Designing a nanobody against a DUF3299 domain-containing protein from Aliidiomarina

Target, the Aliidiomarina DUF3299 protein: MIFQRSLVGLALLVFAGLQPLYADEKVYSIEWEDLMPAHILQMLDDIPMVEHDYSEDATDPFTDDWEDPYADAWNEILTSTEVVDAYENNIIRLPGFVVPLDVDDDQRVLSFFIVPYFGACIHVPPPPPNQLIYVADVDNAPPLRVESMYTAFWFTGRLKISEKQHDMGHAAYSMELLEMEKYQF

Starting nanobody (VHH): QVQLVESGGGSVQAGGSLRLSCAASGNTSSLLAMGWFRQGPGKEREGVASIITSTGSTYYTDSVKGRFTISQDNAKNTIYLQMNSLKPEDTAMYFCAGMVVAFSRLLSPRYYYYWGRGTQVTVSS

In silico complex, binder last:
């Protein structure tokens, strides 16, 4: 006598609940450069792109007396934790690679860094802290394994300004991951 | 500190080939990537090809795909650029460069710290 009305209402509610959780929020497609402070970009522009005129002193750059005149600028670029807050708490999308941090006994990745290219943090020094993003929770990732570090992905998630120190690197950003998809280039 | 020394430049007729070499010395373990850049008369310096030293992954600007090949010999700390089917528009000073920070733009000269003095390539019609 009353049961058919309840079933129809339940079906409509289930259908309405299948929409993506972030369907109404803008997703900002960004580049890694967008996460770098303007003064760091300026320092990169100020460093000469040609072998500088060391002609007076550049006969042997490996002598004990040779000093890199740009070493302090590069040290700041490599180590600065200064961030860009323009995208904080916004949903961003950017390409990168997985560097596994916590891995369980079945070789499943539990947390990771997002890095701009393969090999960073593994075979070479880590990116600067503002070019490194920590992901603590993989609930919205595909099943990631250690070998996933060889695959480029698009990462979509909510950007946070939050530092994570690890033996593999120091991230100045974190992401609440919403989606990952394989990158085709 | 790293020093980069280019060689193999010269003059060649259109359709010809040249092979550039770049020898790296010093603290070469700091190099994440190496690349070839070129600057033609009145033009901005542009990326030609780059290679990630640890993986061997290669990247090319569109105008050289299929004609140029970047390669490395890690035992000699040397990269090469094999340039085939050369065109007059390939005429430029070619520079070797080294990247020490893990940036995503591997063909942008902005992110390369170490630079060689360059080697001239001239392609006559």

Residues are numbered sequentially along each chain, not by an antibody scheme. The site on the target combines helical residues, including W32, E33, L41, L44, D45, W74 and L78, with loops carrying M36, M49, D68 and the stretch from P116 to P128. It offers both hydrophobic and acidic side chains. The nanobody meets it mainly through CDR3, with further contacts from CDR1, CDR2 and the framework.

All structures and changes in binding described here are computed, and none has been confirmed by measurement. Mutations are always in the nanobody. Each mutant is made from, and compared with, the best design so far, called the reference.

(1) L32I/R110P changes CDR1 L32, which lies against target Y117 and V124, and CDR3 R110, which forms salt bridges with target E33 and D45 and rests on L41. Upon mutation, the complex is predicted to form about as readily, and the starting design remains the reference. I32 keeps the leucine's contacts. P110 gives up the salt bridges but meets target L44, while nanobody Y114 gains target H52. The salt bridges therefore seem dispensable here, perhaps offset by the new packing.

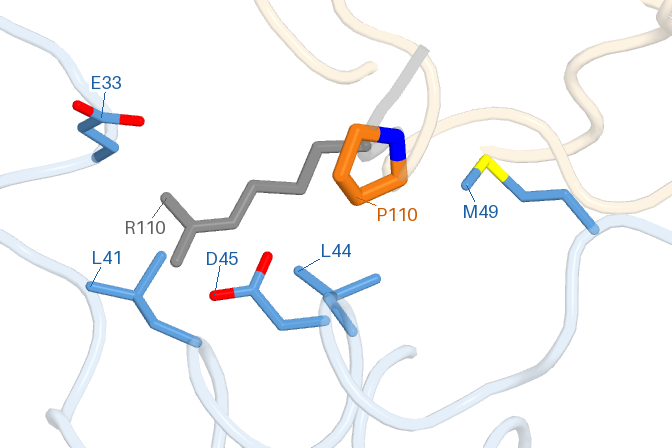
R110P near target E33, L41, L44 and D45, with the old side chain gray, the new one orange and target residues blue. Only one of the repeated predictions is pictured each time, with dashes for its possible hydrogen bonds; the text follows the consensus of the predictions, so the two can differ.

(2) S54Q/R110Y alters CDR2 S54, which only grazes target G119 and H123, and replaces the salt-bridging R110 with an aromatic residue. Binding-wise, the mutant is predicted to be impaired. It cannot be placed reliably on the target. Since proline was tolerated at 110, lost charge alone is an unlikely explanation; the bulk of tyrosine or the longer glutamine may be responsible.

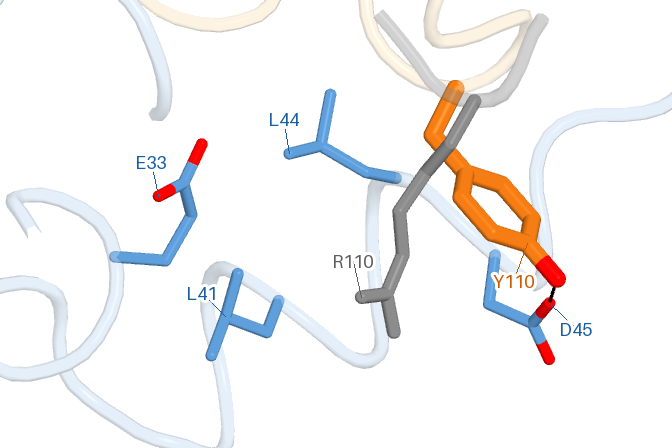
R110Y beside target E33, L41, L44 and D45.

(3) V100L/Y113E changes two CDR3 residues near target W74. V100 brushes it, while Y113 lies against it and hydrogen-bonds to target D68. The predicted outcome for engagement of the target is a loss. No dependable binding mode emerges. Glutamate would remove an aromatic contact and bring negative charge toward D68, a plausible cause, although L100 may contribute.

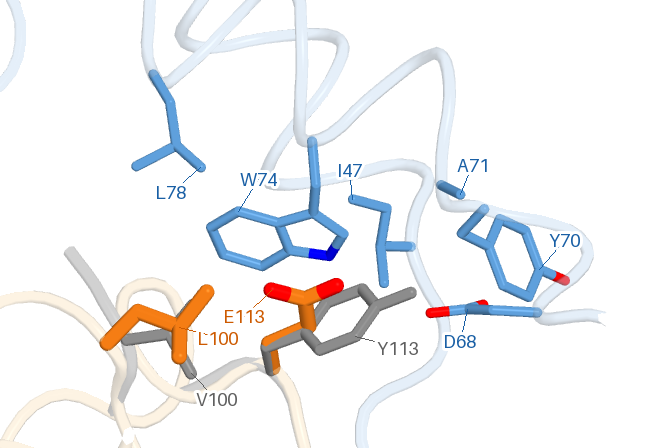
Y113E and V100L, laid onto the reference pose, near target D68, Y70 and W74.

(4) T55I/P109L replaces CDR2 T55, which contacts target F118, and CDR3 P109, which contacts target M49. With these mutations, the complex is expected to form about as readily, so neither is retained. I55 reaches both F118 and H123, but L109 finds no lasting partner. Nanobody Q3, L32 and S104 gain target Y54, P125 and P116, respectively, while framework R45 loses its hydrogen bond to the M49 backbone and R117 its packing against E51. Gains and losses appear to cancel.

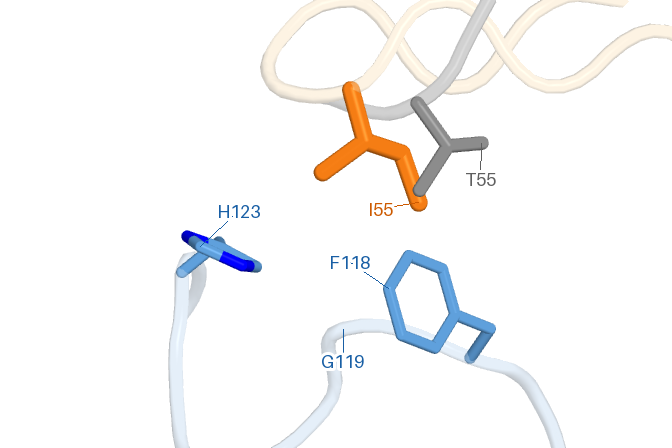
T55I beside target F118, G119 and H123.

(5) V101L/Y113F enlarges CDR3 V101, which sits among target W74, L78 and P128, and removes the hydroxyl through which Y113 bonds to target D68. Predicted binding is impaired. The mutant's position on the target is uncertain. Leucine may crowd a space suited to valine, or the hydrogen bond may be needed; this pair cannot separate the two.

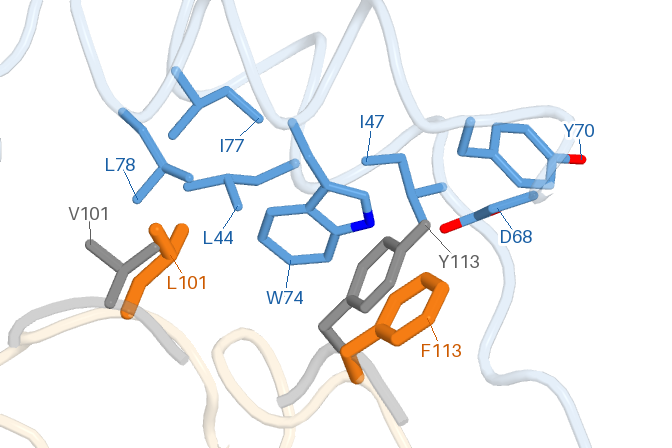
Y113F and V101L near target D68, W74, I77 and L78.

(6) F103L/Y113F removes the same hydroxyl and shortens CDR3 F103, which lies against target M36 and L44. The computed outcome for target engagement is a loss. Again there is no trustworthy model of the complex. Both Y113F mutants fare worse, consistent with a role for the bond to D68, but leucine may also fill the space at 103 poorly.

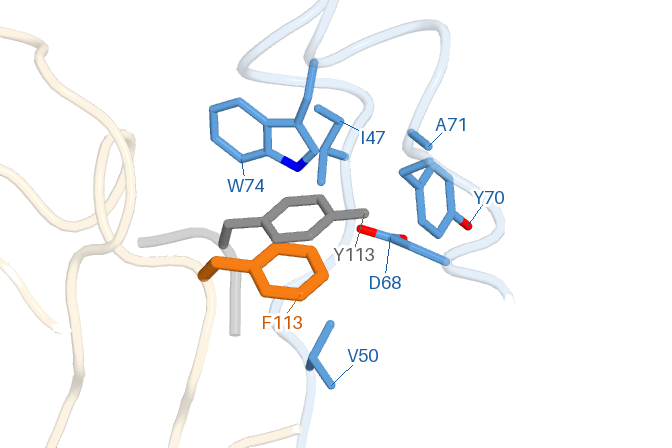
Y113F near target I47, D68, Y70 and W74.

(7) L32K/F103W puts a charge where L32 meets target Y117 and V124, and a larger ring where F103 meets M36 and L44. Upon mutation, the complex is predicted to form less readily. Its geometry is unresolved. Lysine may suit a nonpolar contact less well than isoleucine did, and tryptophan may be too large.

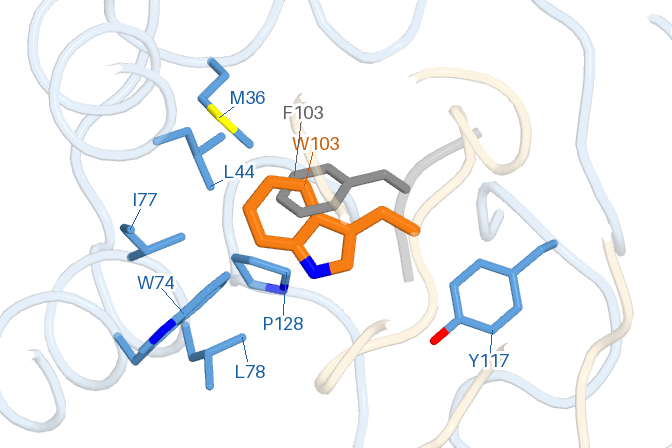
F103W among target M36, L44, W74 and I77.

(8) F103Y/Y111R adds a hydroxyl to F103 and replaces CDR3 Y111, which hydrogen-bonds to target E33 and rests on L44. In terms of binding, the mutant is expected to be impaired. No convincing pose is found. Although arginine could pair with E33, it may not replace the ring against L44, and a hydroxyl at 103 may be costly to bury.

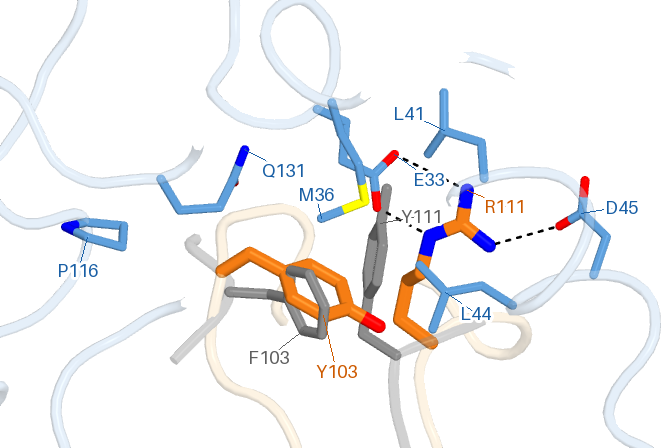
F103Y and Y111R near target E33, M36 and L44.

(9) L32V/P109L shortens the residue touching target Y117 and V124 and again replaces the proline beside target M49. The predicted outcome for engagement is essentially no change, and the reference stands. V32 keeps only V124, L109 has no persistent contact, and nanobody R45 loses its hydrogen bond to M49. In return, R105 pairs with target E31, and Y113 meets target V50 through packing and a backbone hydrogen bond. Position 32 seems to accept several aliphatic residues, and P109 appears nonessential.

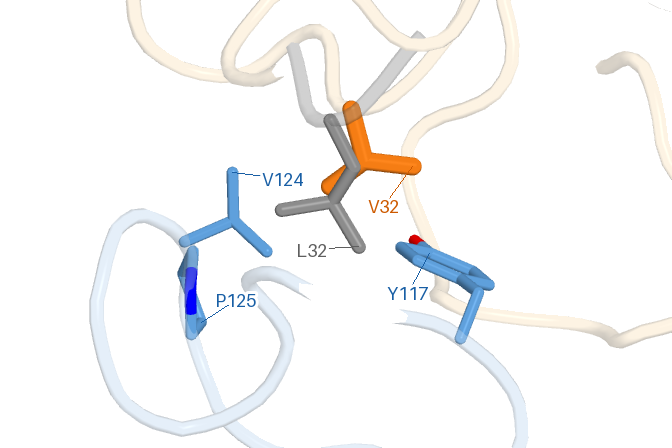
L32V beside target Y117, V124 and P125.

(10) A102D/S104N changes two small CDR3 residues: A102 touches target Y117 and P127, and S104 touches target W32. With both mutations, the complex is predicted to form less readily. The nanobody has no well-defined placement. A carboxylate and an amide would both shed water against largely nonpolar surfaces, and either cost could explain the result.

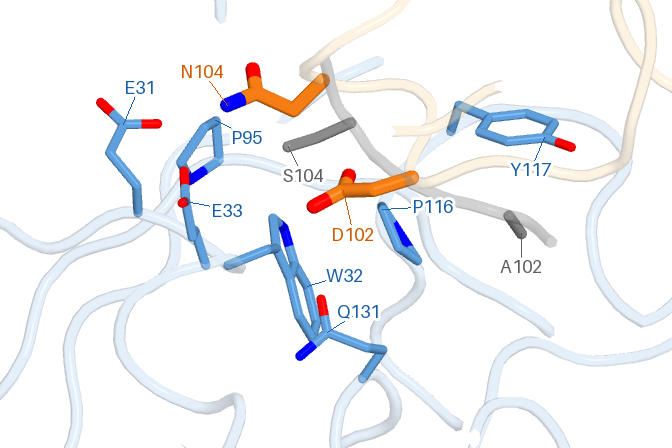
A102D and S104N, laid onto the reference pose, near target W32, P116 and Y117.

(11) S54T/F103K adds a methyl to S54, at the fringe of target G119 and H123, and replaces the ring against M36 and L44 with lysine. Modelled binding is impaired. No reliable contacts can be assigned. Burying a charge among hydrophobic residues is the likelier cause, though T54 is not tested alone.

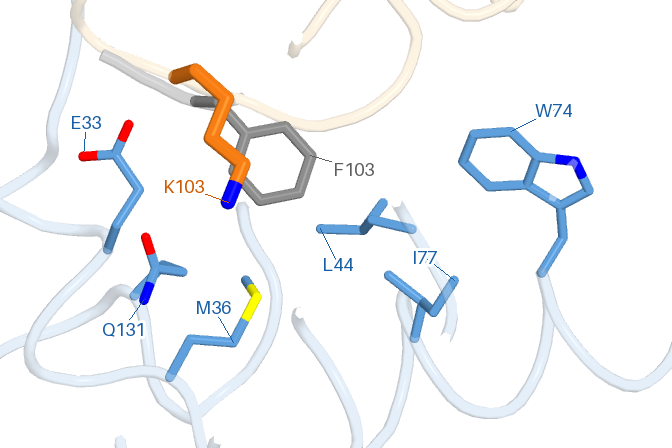
F103K near target M36, L44, W74 and I77.

(12) F103Y/R110N again adds a hydroxyl to the ring beside target M36 and L44, and removes the arginine paired with E33 and D45. The expected outcome for engagement is a loss. The bound arrangement is uncertain. Because a mutant without R110 was tolerated earlier, whereas both F103Y mutants fare worse, suspicion falls mainly on the hydroxyl.

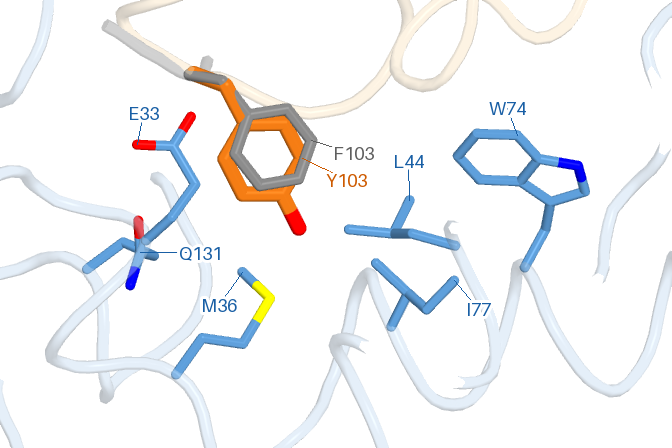
F103Y near target M36, L44, W74 and I77.

(13) S30R/A102L changes CDR1 S30, which has no regular target contact, and enlarges A102, beside target Y117 and P127. Upon mutation, the complex is predicted to form more readily, and this mutant becomes the reference. R30 forms a salt bridge with target D68. L102 lies against Y117 and V124 and makes a backbone hydrogen bond to Y117. The pose shifts: nanobody L32 trades V124 for P125, T55 gains H123 and F103 gains I77, while P109's contact and R45's hydrogen bond with M49 disappear. The added charge pair and fuller nonpolar packing may both help.

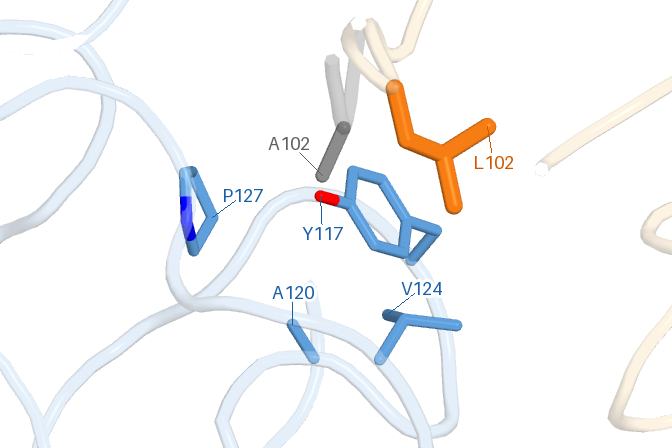
A102L beside target Y117, V124 and P127.

(14) G26R/F103I replaces CDR1 G26, in slight contact with target F62, and F103, now surrounded by target M36, L44, I77 and P128. Binding-wise, the mutant is predicted to be severely impaired. It adopts no credible pose. Like leucine, isoleucine is hydrophobic but lacks the flat ring, which suggests that shape matters here. Losing glycine may also strain CDR1.

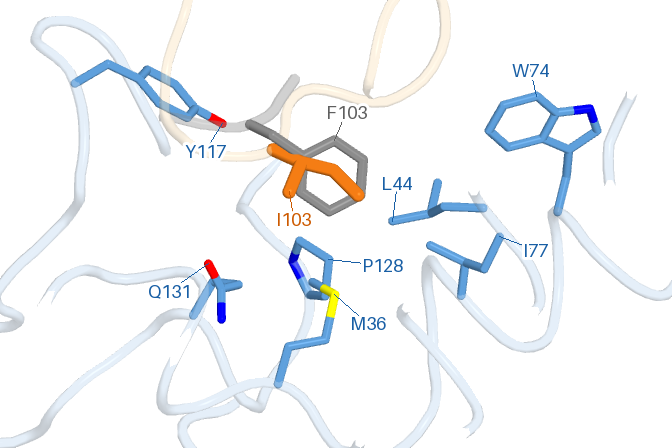
F103I among target M36, L44, I77 and P128.

(15) S104R/Y114W enlarges two CDR3 residues, S104 against target W32 and Y114 against target V50. The computed outcome for engagement is a large loss. The complex cannot be modelled with confidence. Together with the earlier asparagine mutant, this suggests little room for larger polar residues at 104, although W114 could also interfere.

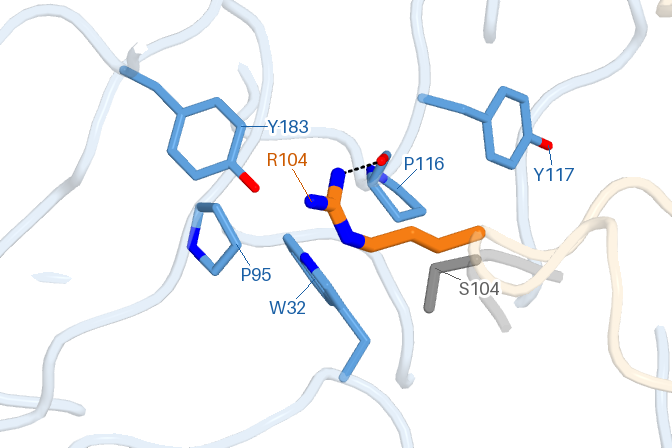
S104R near target W32, P116 and Y117.

(16) S54R/R105D changes S54, now skimming target H123 and V124, and reverses the charge of CDR3 R105, which forms salt bridges with target E31 and E33. With these mutations, the complex is predicted to form more readily, giving a new reference. R54 lies against V124, whereas D105 makes no sustained contact. Arginine's long chain may supply useful packing; the earlier glutamine and threonine mutants carried other mutations that cloud comparison. The contacts do not explain why losing the salt bridges is tolerated.

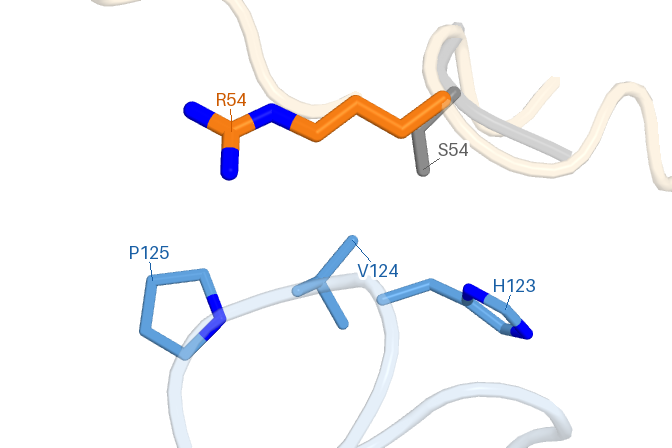
S54R beside target H123, V124 and P125.

(17) D105Y/L106I changes adjacent CDR3 residues, neither of which consistently touches the target. Predicted binding is impaired, and the reference is kept. Y105 hydrogen-bonds to target E31 and the E33 backbone and lies against E33, while I106 remains unengaged. Nanobody R45 gains M49 and F103 gains P128, but F103 loses L44 and S104 loses W32. The new contacts may come at the price of unseating more valuable ones in the same loop.

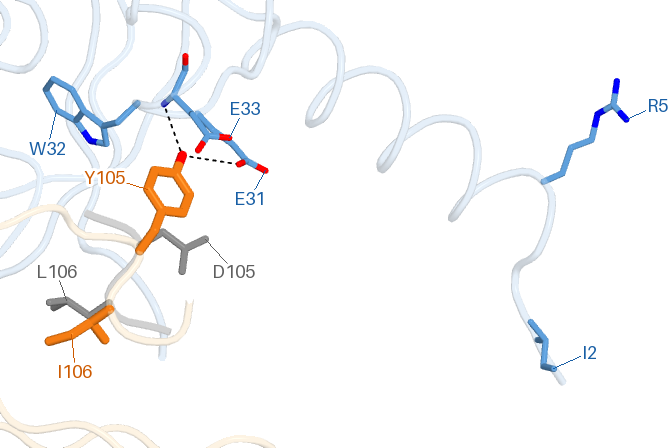
D105Y and L106I near target E31, W32 and E33.

(18) S104A/L106N removes the hydroxyl of S104, which touches target W32 and P116, and makes the unengaged L106 polar. The predicted outcome for engagement is an improvement, and the mutant becomes the reference. A104 keeps W32, and N106 still has no stable partner. Nanobody R45 gains M49, but R117 loses target Y54 and D105 approaches the like-charged E33. The contacts do not clearly explain the gain. Alanine may suit the tryptophan surface better, or asparagine may suit a position facing solvent.

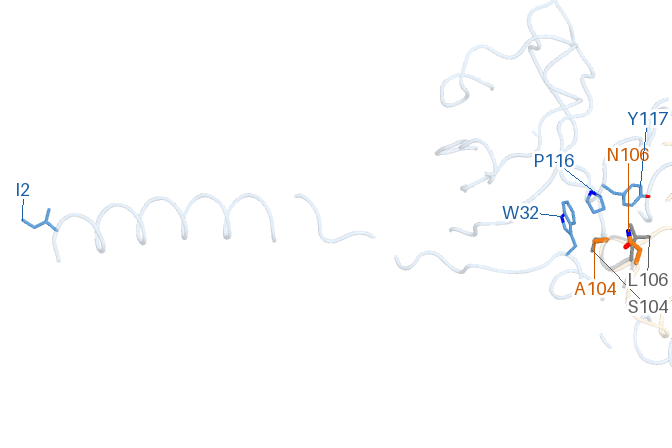
S104A and L106N near target W32, P116 and Y117.

Mutant 18 is the best design overall, carrying S30R/S54R/A102L/S104A/R105D/L106N. It has a confidently modelled interface and is predicted to bind far better than the starting nanobody.

Final nanobody: QVQLVESGGGSVQAGGSLRLSCAASGNTSRLLAMGWFRQGPGKEREGVASIITRTGSTYYTDSVKGRFTISQDNAKNTIYLQMNSLKPEDTAMYFCAGMVVLFADNLSPRYYYYWGRGTQVTVSS

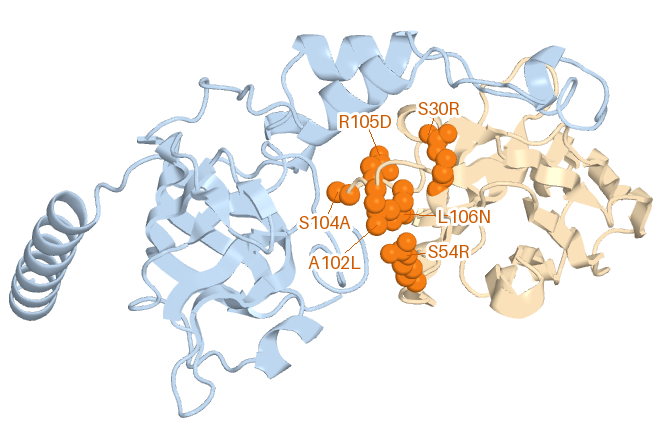
The final complex, with the target pale blue, the nanobody pale orange and side chains that differ from the start as orange spheres.

The predictions favor a hydrophobic CDR3 core fitted closely to the target: V101 against W74, L78 and P128, leucine at 102 against Y117 and V124, F103 against M36, L44 and I77, and a small residue at 104 against W32. Around this core they favor keeping Y111 and Y113, whose rings cover target L44 and W74 while their hydroxyls can bond to E33 and D68. Arginines at 30 and 54 accompany predicted gains, the first pairing with target D68 and the second meeting V124 and the H123 backbone. Because mutations came in pairs, these individual assignments remain inferences.

There appears to be more freedom at 109 and among aliphatic residues at 32. Salt bridges from 105 and 110 are not always required, although the final design keeps those of R110. The predictions argue against replacing F103, since every mutant that did so fared worse, and against losing the tyrosine at 113, putting an acid at 102 or placing a larger polar residue at 104. They also disfavor adding peripheral contacts at the expense of the packing against target W32 and L44.